Client: What is the target, and where is the site?

Consultant: It is a PepSY domain-containing protein from Aquificota, possibly just one domain of it. The target sequence is: MLLIFLSFTVSILSAQPWYLRDCIEKVIDAKIALDIAERYTGKVYKLYLTKRKSTGECLYKIKGLKGTAIVDGFTGKLIKFYKKR

Client: My starting design is an antibody Fv: VH: EVQLQESGPSLVKPSQTLSLTCSVTGDSVTSGYWSWIRKFPGNKLEYMGYINYDGDTYYHPSLKSRISITRDTSKNQYYLQLNSVTTEDTATYYCASERYDVWGAGTTVTVSS VL: DIVLTQSPATLSVTPGDSVSLSCRASQSISSILHWYQQKSHESPRLLIKYASQRMSGIPSRFSGSGSGTDFTLSINSVETEDFGMYFCQQLYEEPSTFGGGTKLEIK

Predicted structure:
Amino acid sequence: MLLIFLSFTVSILSAQPWYLRDCIEKVIDAKIALDIAERYTGKVYKLYLTKRKSTGECLYKIKGLKGTAIVDGFTGKLIKFYKKR
Amino acid sequence: EVQLQESGPSLVKPSQTLSLTCSVTGDSVTSGYWSWIRKFPGNKLEYMGYINYDGDTYYHPSLKSRISITRDTSKNQYYLQLNSVTTEDTATYYCASERYDVWGAGTTVTVSS
Amino acid sequence: DIVLTQSPATLSVTPGDSVSLSCRASQSISSILHWYQQKSHESPRLLIKYASQRMSGIPSRFSGSGSGTDFTLSINSVETEDFGMYFCQQLYEEPSTFGGGTKLEIK
């Protein structure tokens, strides 16, 4: 069975800015964040890391068919879900 | 190294308010997630709630009418307040950092007349 | 609320035995389950995150497995310091819940 890797995973790793280097080494696995988020977002088509500049918190932003989930990168807690209009 | 220590009364009378303090060293309470968990006699654990870096709170639904979790960023402390306690609130209370997976030593509170 | 059922309630073993502790969830929780050890007069100690990720400093004789509803904590060759209580915790949905615990005691 041929597994087609979604380009979002490669884009996330290859396009990450230098200020996310410490996040990448410390955050929970992207698979765990996806499992938490998918019950809210539905089918995911984009996942990327970001950092809150004011606090240094590492965040997964996860976009799917039903909306966007913001997941805390260290604890996996759902911070917010923005339902798609 | 992040460390947490609970403090407060060991005995509280029924109908009174239980107030506990968690003192945090090694990081700021404005970073991460800070929770309260309690362990009843008989080894049952209950997740009570948290306060996060934005000051947002989550409370266990069974406690929502009586619980408050707050913080004082200048003292680097966060607090548990549990109103209208009964003997069923007798437990060991723990504060915990969810970001660092660290628990305080726990403080035993007895609710008795 | 998601109920976690731990079995057995008590395991009586001799040091050197290998054991498995069960935690079963009332609905699928993916792999979002943690294992804790609590010895007498101590706070809980996180052993395993996310079903199988052993925490730094935890001996390799501890391992975790499972996903969905059935989870296992394995201790290969129990040592005397391993006796105590073991709890599972799900973090898949709020409120987070704990299992009732398994007591590991000397035979």

Consultant: I number each chain sequentially, marking the antibody's residues HC for heavy chain or LC for light chain. Unmarked residues are the target's. The site spans helix residues I32, D35, I36 and R39, strand residues R52, E57, L59, D72 and I79, and loop residues I28, F74, T75 and K77. Nothing is measured in a lab: every structure and outcome is computed.

Client: The starting design is our baseline. HC Y53, in CDR-H2, rests against R52 and E57. Does HC Y53Q improve binding?

Consultant: No, it is predicted to bind worse. Glutamine keeps only the E57 contact. E57 loses its hydrogen bonds to HC S31 and HC G32 and its salt bridge to HC R99, and sits near the like-charged HC D54. The ring probably helps position these loops.

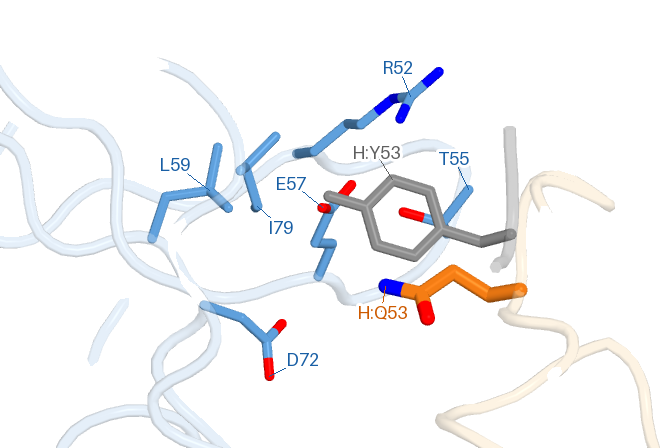
HC Y53Q near target R52, E57 and D72, with the old side chain gray, the new one orange and target residues blue. The close-ups each come from a single predicted structure, whose polar contacts are dashed; a bond that most other predictions lack is treated as absent in the text.

Client: HC Y33, in CDR-H1, lies against D72, T75 and K77. Where does HC Y33M land relative to the baseline?

Consultant: Below it, in the predictions. Methionine keeps K77 and reaches I79, but leaves D72 and T75. Small gains nearby come with the loss of HC S31's hydrogen bond to E57. A flexible chain may fit this patch less well.

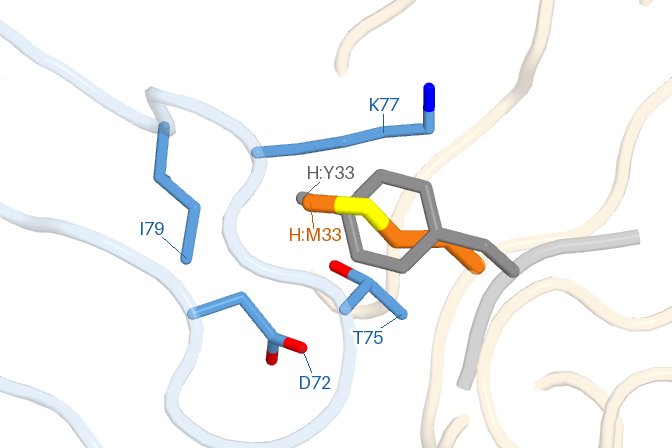
HC Y33M with target D72, T75, K77 and I79.

Client: HC R99, in CDR-H3, forms a salt bridge with E57 and touches F74. Would HC R99Y leave binding unaffected?

Consultant: No, predicted binding rises. Tyrosine sits against D72, F74 and T75 and hydrogen-bonds to D72, as HC Y53 now does too. That seems to outweigh losing the salt bridge and the hydrogen bonds from HC S31 and HC G32 to E57. This design becomes the baseline.

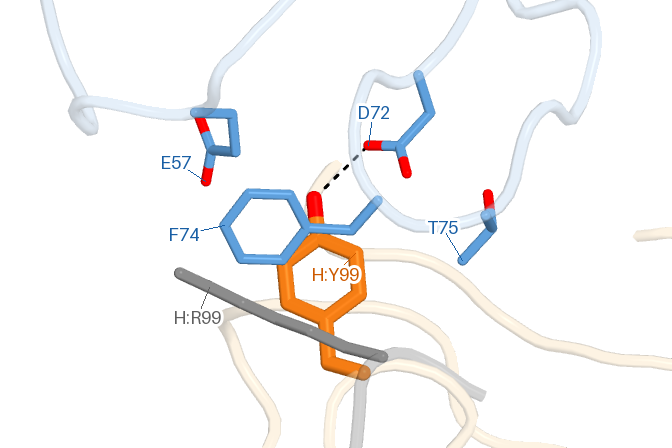
HC R99Y with target E57, D72, F74 and T75.

Client: LC Y92, in CDR-L3, leans on R39 and hydrogen-bonds to it through its backbone. How does LC Y92D compare with the baseline?

Consultant: It is predicted to bind far more weakly, with no reliable placement on the target. An acid beside arginine sounds attractive, but aspartate probably cannot replace the broad surface that the ring offers R39.

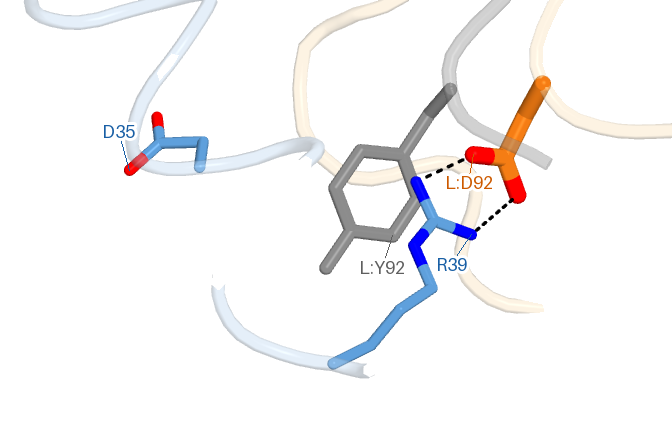
LC Y92D with target D35 and R39.

Client: HC Y99 now covers D72, F74 and T75. Is HC Y99I a tighter or a looser binder?

Consultant: Far looser, by prediction, and its position on the target is uncertain. Isoleucine is hydrophobic, but it is shorter and cannot hydrogen-bond to D72 through its side chain. Hydrophobicity alone appears insufficient here.

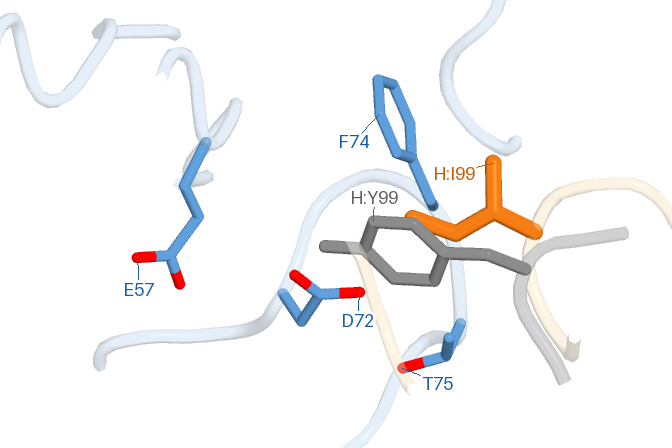
HC Y99I with target E57, D72, F74 and T75.

Client: Back to HC Y33, against D72, T75 and K77. How does HC Y33I affect the favorability of binding?

Consultant: It is predicted to be essentially unaffected, so the baseline stays. Isoleucine keeps D72 and K77 but misses T75. Hydrogen bonds appear from HC G32's backbone to E57, HC Y47 to K77, and HC Y50 to L78's backbone, perhaps compensating for the smaller side chain.

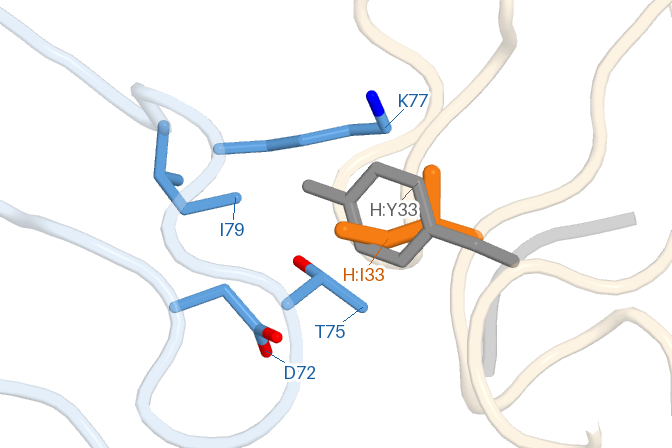
HC Y33I with target D72, T75, K77 and I79.

Client: LC S30, in CDR-L1, touches D35 and hydrogen-bonds to it. Does LC S30G improve binding?

Consultant: No, modelled binding is worse. Glycine makes no lasting contact with the target. A serine hydroxyl suits a carboxylate, and losing it likely removes a useful hold on the helix.

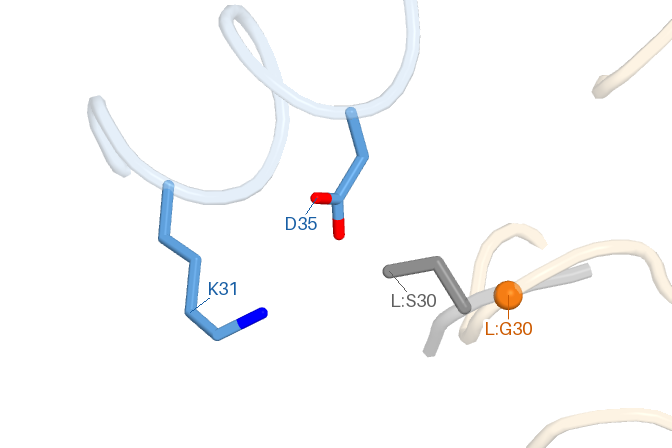
LC S30G with target K31 and D35.

Client: Where does HC Y99A land, replacing the tyrosine on D72, F74 and T75?

Consultant: Far below the baseline in the predictions, without a dependable bound arrangement. Together with isoleucine, alanine suggests that this position needs reach and a hydrogen-bond donor, though neither design separates the ring's contribution from the hydroxyl's.

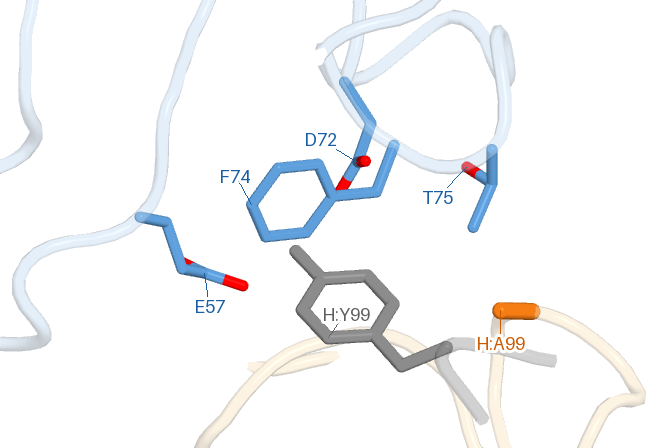
HC Y99A with target E57, D72, F74 and T75.

Client: HC Y50, in CDR-H2, rests on K77. Is it true that HC Y50N leaves binding unaffected?

Consultant: Yes, predicted binding is about the same, and we keep the baseline. Asparagine only grazes K77, so this ring seems dispensable, perhaps because HC Y33 and HC E98 also engage that lysine.

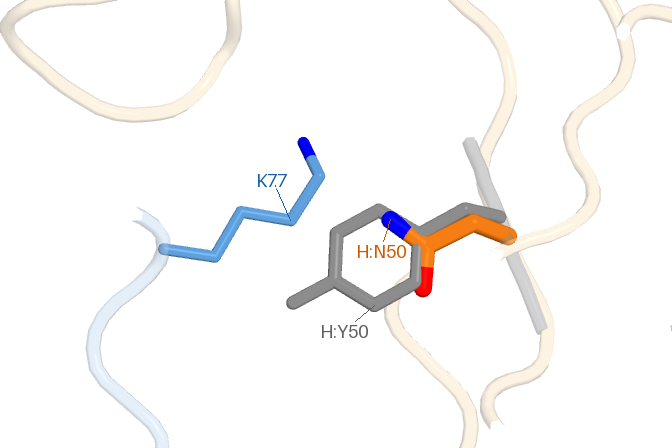
HC Y50N with target K77.

Client: Returning to LC Y92 and its hold on R39, how does LC Y92N compare with the baseline?

Consultant: It is expected to bind much more weakly, and no trustworthy complex emerges. Neutral asparagine fares like aspartate, which points to the missing ring more than to charge. Both could in principle make the backbone hydrogen bond, but the ring may be what positions it.

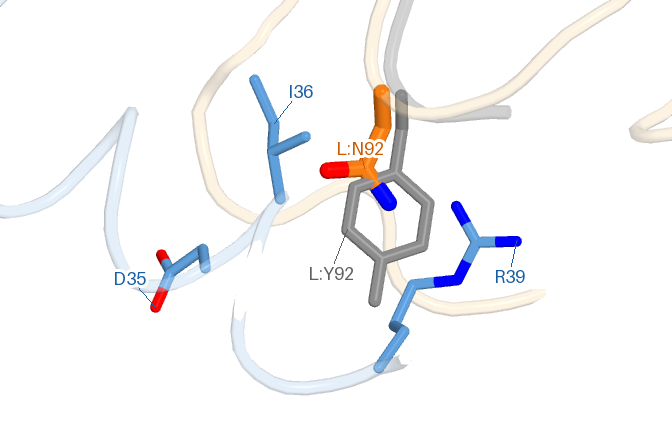
LC Y92N, laid onto the earlier design's pose, with target D35, I36 and R39.

Client: LC Q53, in CDR-L2, only brushes the target's I32. Is LC Q53H tighter or looser?

Consultant: Looser, as modelled. Histidine has no persistent target contact, and LC E93 stops packing against R39. That loss lies in another loop, and the contacts don't explain how the mutation causes it.

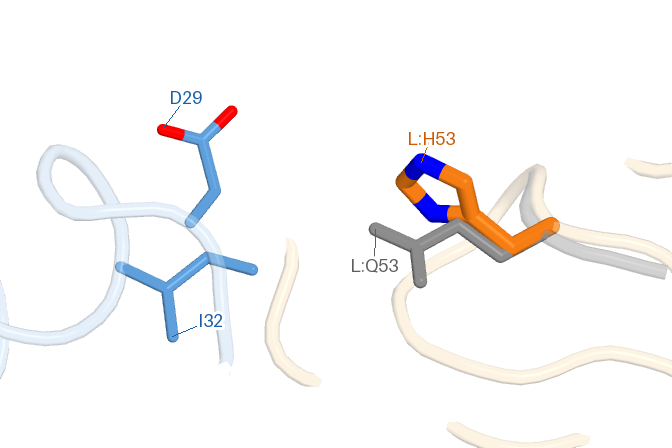
LC Q53H with target D29 and I32.

Client: The baseline still has HC Y33 on D72, T75 and K77. What does HC Y33F do to the favorability of binding?

Consultant: It goes up in the predictions. Phenylalanine keeps all three contacts and adds I79, while HC Y53 settles against D72 and I79. HC E98 trades its salt bridge with K77 for packing. Dropping the hydroxyl probably lets the ring fit more snugly, covering what methionine and isoleucine each cover only partly. The new baseline carries HC Y33F + HC R99Y.

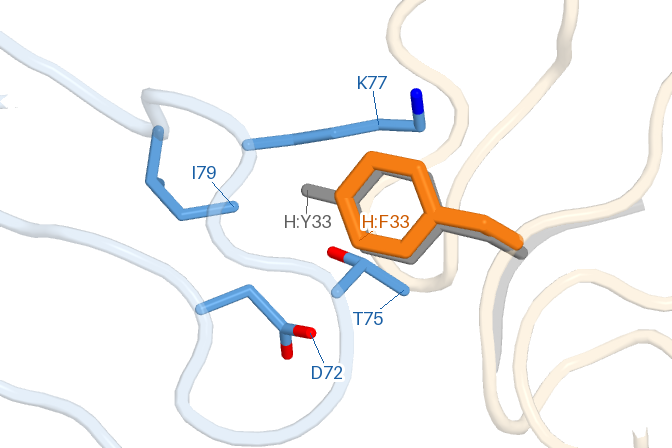
HC Y33F with target D72, T75, K77 and I79.

Client: LC Y50, in CDR-L2, lies across the target's I28 and I32. Does LC Y50R improve binding?

Consultant: No, it is predicted to bind far worse, and where it would sit is unclear. Two isoleucines offer a nonpolar surface that suits a ring and likely gives arginine's charge little in return.

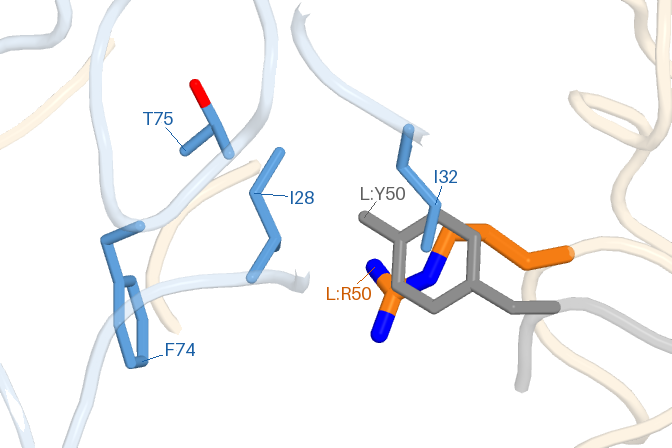
LC Y50R with target I28, I32, F74 and T75.

Client: HC F33 touches D72, T75, K77 and I79. Where does HC F33R land against the baseline?

Consultant: Far below it, computationally, with no convincing docked arrangement. Arginine might pair with D72, but it would put a positive charge beside K77, on a patch that seems to prefer nonpolar packing.

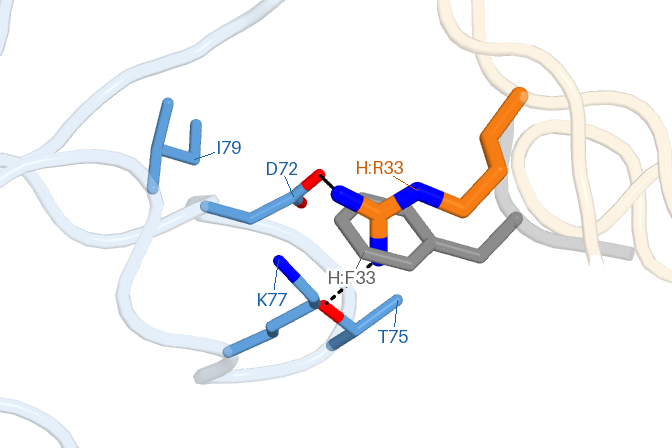
HC F33R with target D72, T75, K77 and I79.

Client: HC Y53 now contacts E57, D72 and I79, with a hydrogen bond to D72. Would HC Y53R leave binding unaffected?

Consultant: No, predicted binding drops sharply. Arginine forms salt bridges with E57 and D72, but presses against the like-charged R52 and leaves I79. HC F33 loses T75, and HC Y99 loses its hydrogen bond to D72. HC E98 regains its K77 salt bridge and LC Y50 bonds to T75's backbone, yet repulsion and disturbed neighbors apparently dominate. As with glutamine, removing this ring seems to unsettle the surrounding contacts.

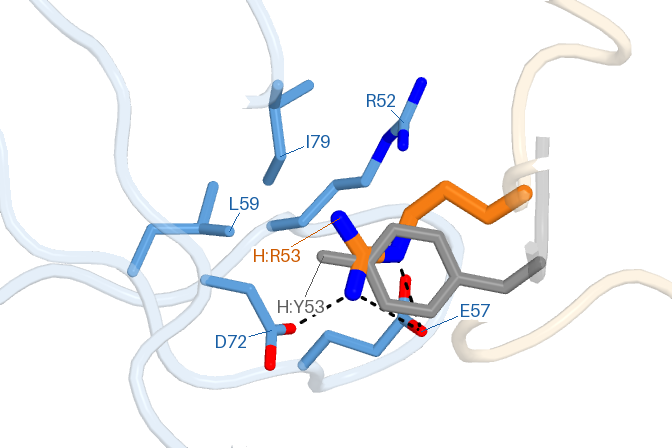
HC Y53R with target R52, E57, L59, D72 and I79.

Client: HC D56, in CDR-H2, has no regular contact with the target. How does HC D56G compare with the baseline?

Consultant: It is predicted to bind more weakly. Glycine makes no stable contact either, but HC Y53 exchanges its packing on D72 for R52, and HC Y99 picks up E57. Glycine may loosen the loop, although the contacts alone don't establish that.

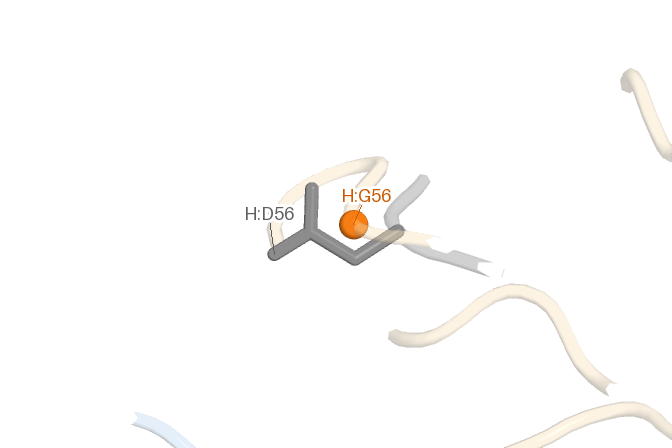
HC D56G, with no target residue close enough to be drawn.

Client: Which design is best overall?

Consultant: HC Y33F + HC R99Y is predicted to bind far better than the start, although its modelled interface carries only moderate confidence. Its sequence is: VH: EVQLQESGPSLVKPSQTLSLTCSVTGDSVTSGFWSWIRKFPGNKLEYMGYINYDGDTYYHPSLKSRISITRDTSKNQYYLQLNSVTTEDTATYYCASEYYDVWGAGTTVTVSS VL: DIVLTQSPATLSVTPGDSVSLSCRASQSISSILHWYQQKSHESPRLLIKYASQRMSGIPSRFSGSGSGTDFTLSINSVETEDFGMYFCQQLYEEPSTFGGGTKLEIK

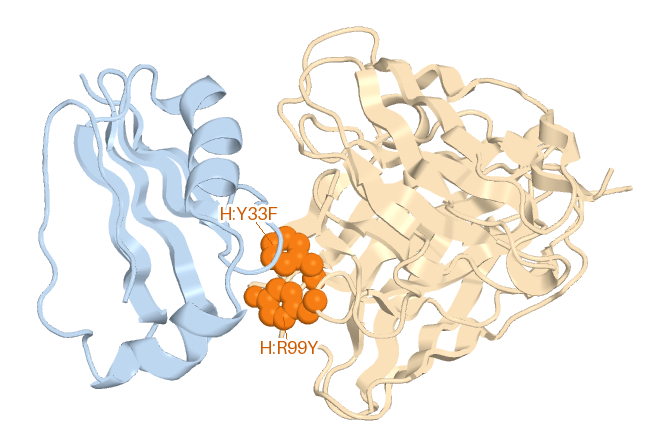
The whole final complex, with the target pale blue, the binder pale orange and the side chains that differ from the start as orange spheres.

Client: So what does this target want from a binder?

Consultant: The predictions favor aromatic rings backed by a few hydrogen bonds. Around D72, F74, T75, K77 and I79, they prefer phenylalanine at HC 33 and tyrosines at HC 53 and HC 99, both hydrogen-bonding to D72. On the helix side, they favor LC Y50 over I28 and I32, LC Y92 against R39, and the small hydroxyl of LC S30 at D35. Salt bridges from HC D54 to R52 and LC E93 to R39 persist, as does LC I32's packing on the helix, but no mutation tests those positions. HC Y50 tolerates asparagine.

The predictions argue against shrinking the rings at HC 53, HC 99 or LC 92, and against arginine at HC 33, HC 53, HC 99 or LC 50, even where an acidic partner is nearby. They also favor keeping HC D56 and LC Q53, although those residues make little or no contact with the target.